# Editing a nanobody against a DUF1415 protein

A histidine surrounded by nonpolar side chains marks the site studied here, where strands and helices meet on the DUF1415 domain-containing protein of a Porticoccaceae bacterium. The binder is a nanobody (VHH). All structures and outcomes are computed, with binding judged from modelled complexes rather than measured.

Target sequence: MSCKKSLEVEKQIRDWLYNFVIDLNLCPFARSVISDKSMRIAVYESSDLKKIIDSFLFELNLIQSVDQVEVSTTLMVLPNSLSDFDEYLSFIDLAEELMAEVGLEGIIQLASFHPKYQFEGESADSVSHFTNRSPYPIVHFLREDMVTQAINNFDKPESISAKNIRTLEVMGLDEIRRRMSFKTQDVFN

Starting nanobody: QVKLQESGGGLVQPGGSLRLSCASSVPRFSLYIMGWYRQAPGKQRELVAGITGNGRTNYADSVKGRFTISRDDAKNTVFLQMNSLTTEDTAVYYCNALRLLLFSMSAYWGQGTQVTVSS

At the start, the nanobody's CDR3 lays a hydrophobic stretch, L100 to F103, across that histidine, target H140, and nearby target residues such as F29, F113 and L142. CDR1 reaches target E144, P157 and E158, while CDR2 follows the target from I151 to E158.

Every edit is made in the nanobody. Each design is built from and compared with the parent, the best design so far, and its edits are carried forward only if it ranks better.

## 1. L101I and S106Y

With L101I and S106Y in CDR3, the design ranks worse than the parent. Isoleucine keeps leucine's contacts with target A111 and L142. The tyrosine rests against target F119, which serine only grazes, and hydrogen-bonds to the backbone of target S112. However, binder L102 loses touch with target A30. A β-branched residue or a bulky ring may shift the loop enough to outweigh the new contacts.

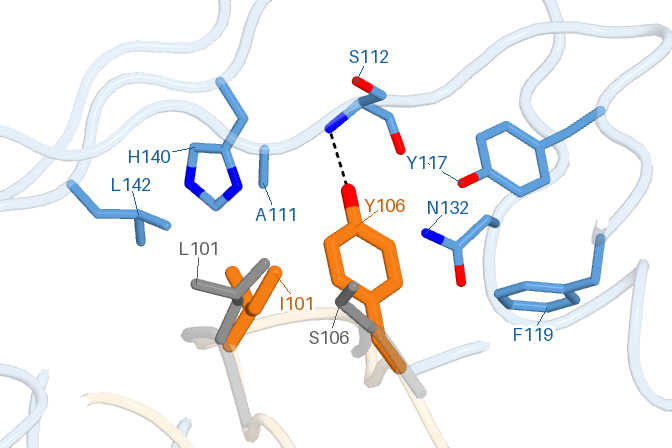
L101I and S106Y near target A111, S112, F119 and L142, with old side chains in gray, new ones in orange and target residues in blue. Each close-up shows one of several predicted models, with close polar atoms joined by dashes; only those that persist from model to model count as bonds in the text.

## 2. R28Y and L101I

Pairing R28Y with L101I is predicted to be very harmful. In the parent, R28 of CDR1 forms a salt bridge with target E144, which a neutral tyrosine cannot reproduce. The edited nanobody has no reliable placement, so its contacts cannot be read. Design 1 remains docked with L101I, which casts suspicion on R28Y or on the combination.

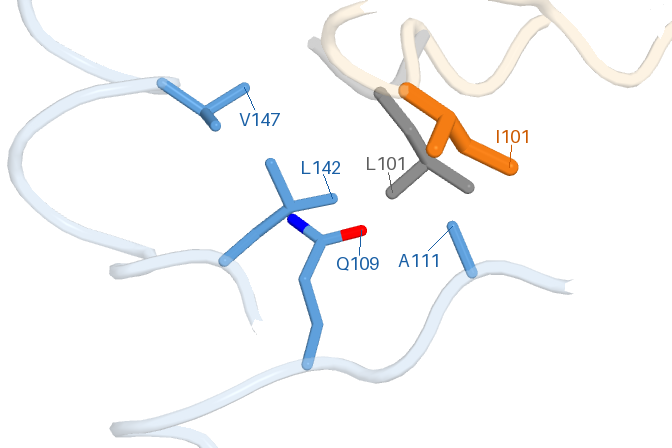
L101I beside target Q109, A111, L142 and V147.

## 3. R99F and M105E

The modelled interface deteriorates sharply under the CDR3 edits R99F and M105E, and no trustworthy complex emerges. Phenylalanine cannot supply the hydrogen bond from binder R99 to target Q109. Glutamate brings a charge where methionine lies against target T131 and S161, and burying a charge is usually costly. Either edit could be responsible.

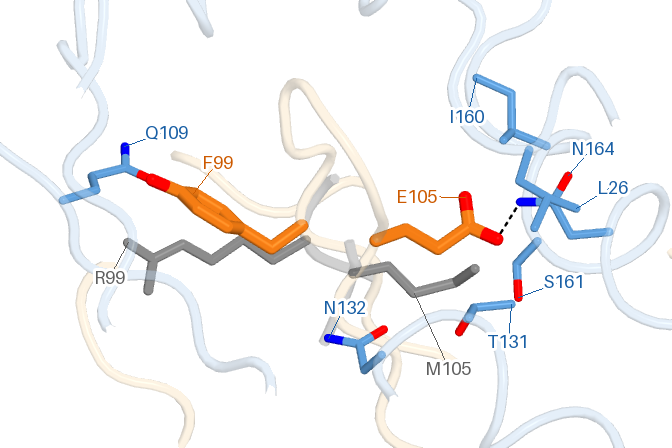
R99F and M105E with target Q109, T131, N132 and S161.

## 4. N58W and R99T

The design carrying N58W and R99T ranks far worse. The parent's N58, in CDR2, fits against target K156 and E158 and hydrogen-bonds to the latter. Tryptophan may be too large for this polar spot, and threonine too short to reach target Q109 as arginine does. Both ideas remain guesses because the new binding geometry is uncertain.

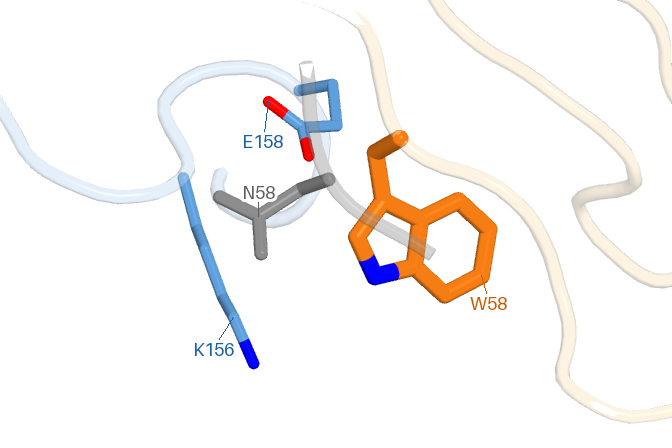
N58W next to target K156 and E158.

## 5. L98E and L101G

Together, L98E and L101G are expected to reduce affinity. The glutamate turns a simple contact with target S161 into a hydrogen bond, but glycine gives up leucine's packing against target A111 and L142. Binder L100 also loses target F29 and I160, while binder R99 trades its hydrogen bond to target Q109 for a salt bridge with target E144. The polar gains apparently fail to repay the lost hydrophobic packing in CDR3.

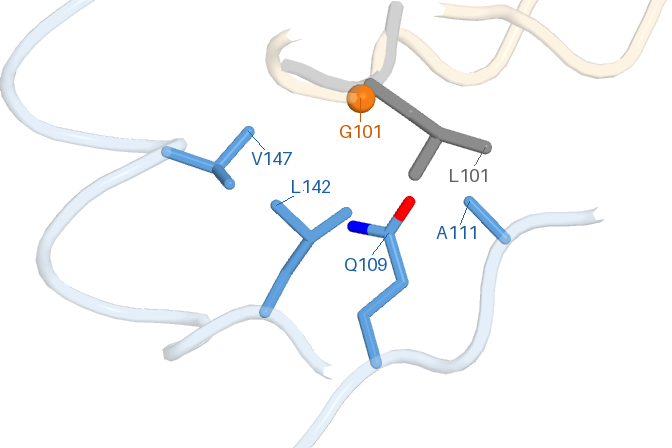
L101G among target Q109, A111, L142 and V147.

## 6. I33T and G50L

I33T in CDR1 and G50L in CDR2 are predicted to be harmful as a pair. Isoleucine covers target P157 and E158, whereas the smaller, more polar threonine makes no lasting contact. The new leucine only brushes target E158, as glycine does. Other contacts rearrange, with binder L31 leaving target E144 and framework L47 leaving target E158. The added bulk seems not to replace the packing removed.

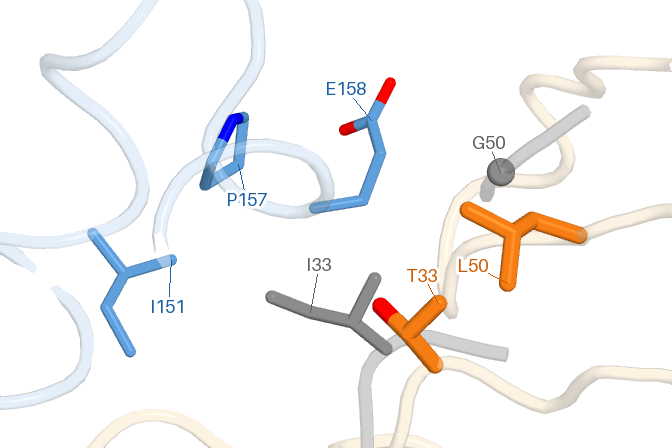
I33T and G50L near target I151, P157 and E158.

## 7. I33H and L102K

With I33H and L102K, the design ranks far below the parent and cannot be placed with confidence. Binder L102 ordinarily nestles among target F29, A30, T73, H140 and L142, a largely nonpolar setting that probably suits lysine's charge poorly. Histidine may also disturb the packing of binder position 33 against target P157, so the blame cannot be assigned.

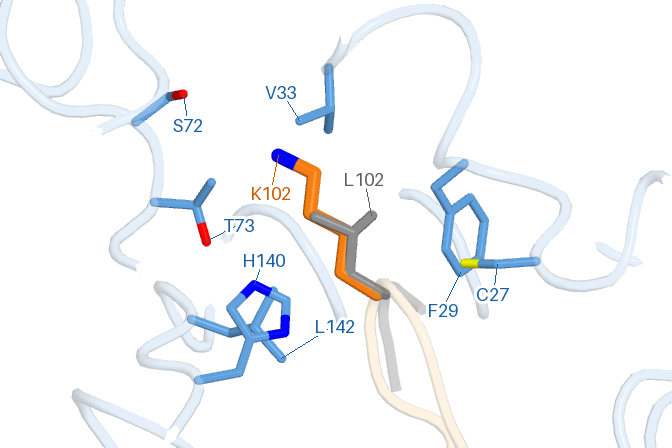
L102K amid target F29, V33, T73, H140 and L142.

## 8. R56Y and L102G

R56Y combined with L102G is expected to reduce affinity greatly. In the parent, R56 of CDR2 hydrogen-bonds to the backbone of target I151, N152 and F154, an arrangement that a tyrosine hydroxyl could hardly copy. Glycine removes the side chain that sits between target F29 and L142. No dependable complex results, plausibly because separate anchors are lost at once.

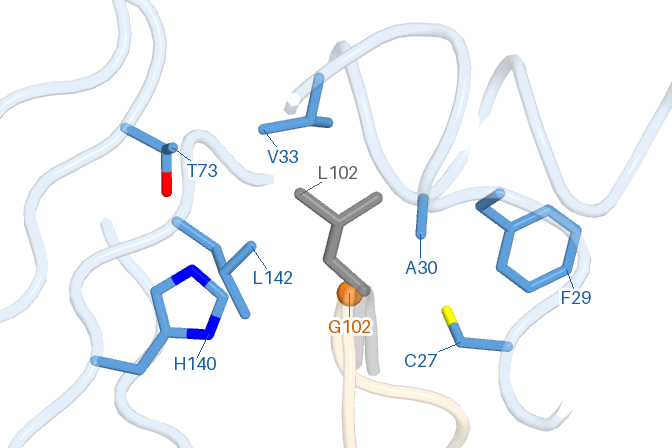
L102G with target F29, A30, T73, H140 and L142.

## 9. N54T and S104E

Under N54T and S104E, the modelled interface deteriorates. Threonine loses the hydrogen bond from CDR2 to target N152. In CDR3, glutamate keeps serine's contact with target F113, reaches target A111 and hydrogen-bonds to target H140, while binder L102 slips off target A30. The lost interactions, or the cost of stripping water from a carboxylate, may exceed the gain.

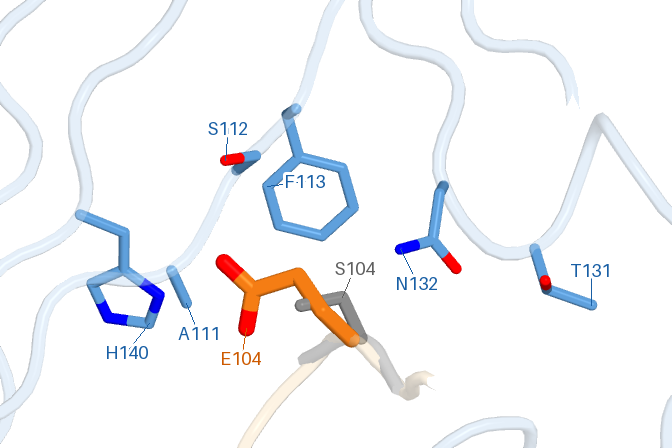
S104E beside target A111, F113 and H140.

## 10. N54Y and N58E

The CDR2 edits N54Y and N58E give a design that ranks worse. Tyrosine leans on target N152 without asparagine's hydrogen bond. Glutamate gains a salt bridge with target K156, but it also sits close to the like charge of target E158, the former hydrogen-bond partner of binder N58. Repulsion may cancel the attraction, a reason to check every neighbour of a new charge.

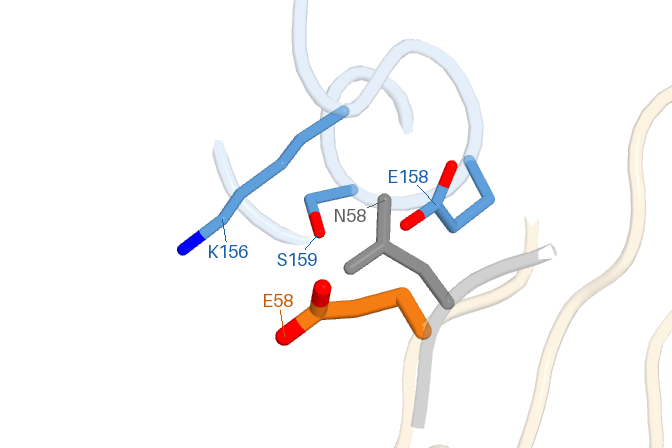
N58E with target K156, E158 and S159.

## 11. M105L and A107E

The modelled interface improves with M105L and A107E in CDR3. Leucine preserves the backbone hydrogen bond to target N132 and the contact with target S161, and it lies against target F119 in place of T131. Alanine only skims target F119, whereas the longer glutamate accepts a hydrogen bond from target S161.

Adding a polar contact while keeping a hydrophobic one may explain the gain, though neither edit is tested alone. Both are carried forward in the new parent.

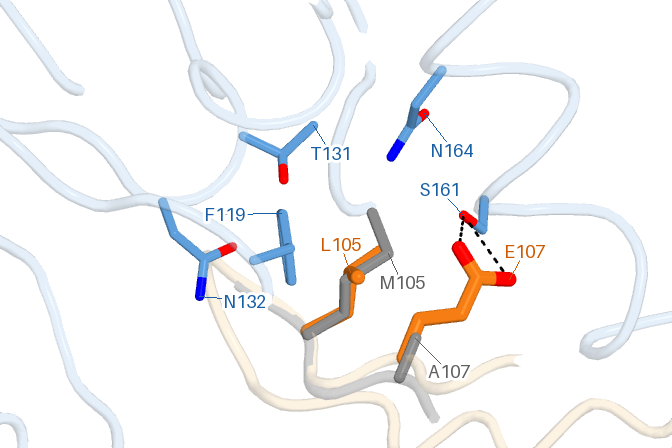
M105L and A107E near target F119, T131, N132 and S161.

## 12. R28N and F103L

On the new parent, R28N and F103L are predicted to be harmful. Asparagine loses the salt bridge to target E144 and finds no stable partner. Binder F103 reaches target L17, V21 and M39, but leucine loses these and meets target A30 and V33, while still touching target F113 and H140. The smaller side chain probably fills this hydrophobic pocket less completely.

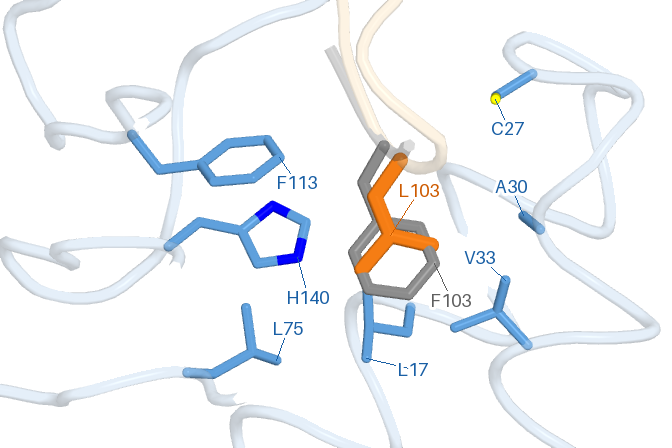
F103L among target L17, A30, V33, L75, F113 and H140.

## 13. R28K and S104A

The design with R28K and S104A ranks worse. Alanine retains serine's contact with target F113. Lysine keeps the positive charge yet misses the salt bridge with target E144, making only glancing contact with target E105 and G106. That is the clearer structural loss and suggests that arginine's reach and shape matter, although removing the serine hydroxyl could contribute.

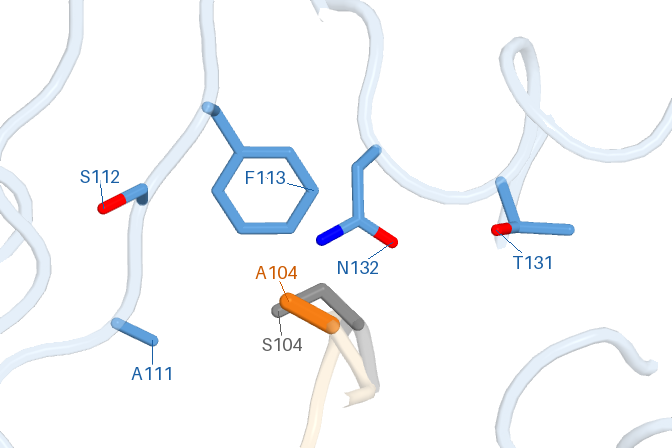
S104A next to target A111, S112 and F113.

## 14. R56W and L102W

R56W and L102W are together expected to reduce affinity. At binder position 102, tryptophan leaves target T73 and H140 but gains target F29, M146, V147 and A150. At binder position 56, it gives up arginine's hydrogen bonds to the target backbone and makes no persistent contact. The CDR2 loss may therefore mask an acceptable ring in CDR3.

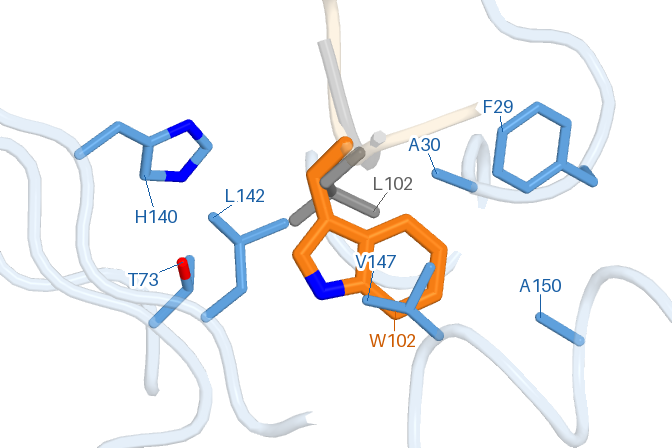
L102W with target F29, A30, L142, V147 and A150.

## 15. L101S and E107D

With L101S and E107D, the modelled interface deteriorates severely. Aspartate maintains the hydrogen bond to target S161. Serine still touches target L142 but loses target A111, and its neighbours suffer too: binder R99 no longer hydrogen-bonds to target Q109, binder L100 leaves target P157, and binder L102 leaves target H140. As in design 5, shrinking binder L101 appears to unsettle the surrounding loop.

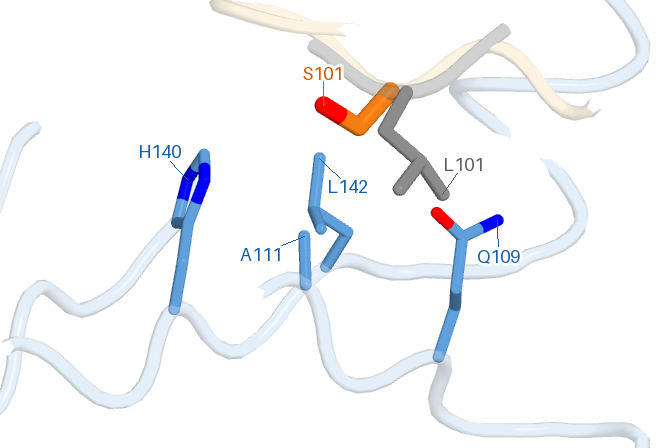
L101S beside target Q109, A111, H140 and L142.

## 16. T52I and L102Y

T52I and L102Y are predicted to be helpful, and both are kept. Tyrosine retains leucine's contacts with target A30, V33 and L142, and exchanges target T73 and H140 for F29, I34, M146 and V147. It also hydrogen-bonds to the backbone of target M146 and V147. In CDR2, isoleucine only brushes the target around P157, much as threonine does, and binder N54 now touches target N152 without a hydrogen bond.

A nonpolar ring with a polar tip seems well matched to this pocket. That makes tyrosine the likelier contributor, but its effect is not isolated.

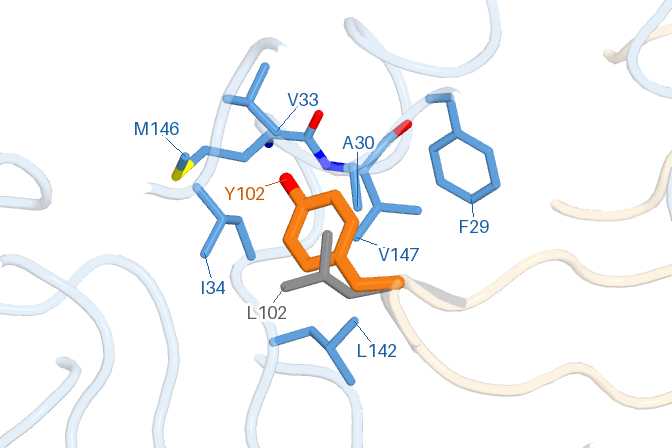
L102Y among target F29, A30, V33, I34, L142, M146 and V147.

## What this target wants from a binder

Design 16 is the best overall. It carries T52I, L102Y, M105L and A107E, ranks far better than the start and has a confidently predicted interface.

Final nanobody: QVKLQESGGGLVQPGGSLRLSCASSVPRFSLYIMGWYRQAPGKQRELVAGIIGNGRTNYADSVKGRFTISRDDAKNTVFLQMNSLTTEDTAVYYCNALRLLYFSLSEYWGQGTQVTVSS

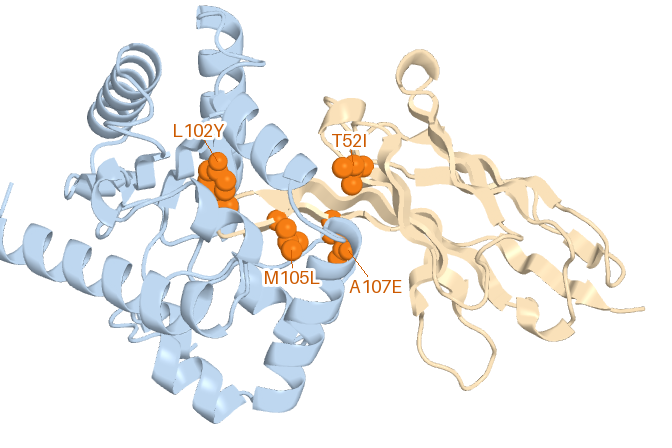
The whole final complex, with the target in pale blue, the binder in pale orange and side chains that differ from the start as orange spheres.

Because the edits come in pairs, preferences at single positions are inferences. The predictions favor a hydrophobic CDR3 core, with binder L100 against target F29 and I160, binder L101 against target A111 and L142, and binder F103 reaching target L17, V21 and M39. At binder position 102 they favor a sizeable uncharged side chain, with tyrosine offering both packing and hydrogen bonds to the target backbone. Binder I33 and L105 extend the nonpolar contact to target P157 and F119, respectively.

Around this core, the predictions favor specific polar partners: binder R28 for target E144, binder R56 for the target backbone near N152, binder N58 for target E158, binder R99 for target Q109 and binder E107 for target S161. They disfavor shrinking or charging the core, replacing those arginines, and placing an acidic side chain beside target E158. New contacts seldom rescue a modelled interface that gives up one of these anchors.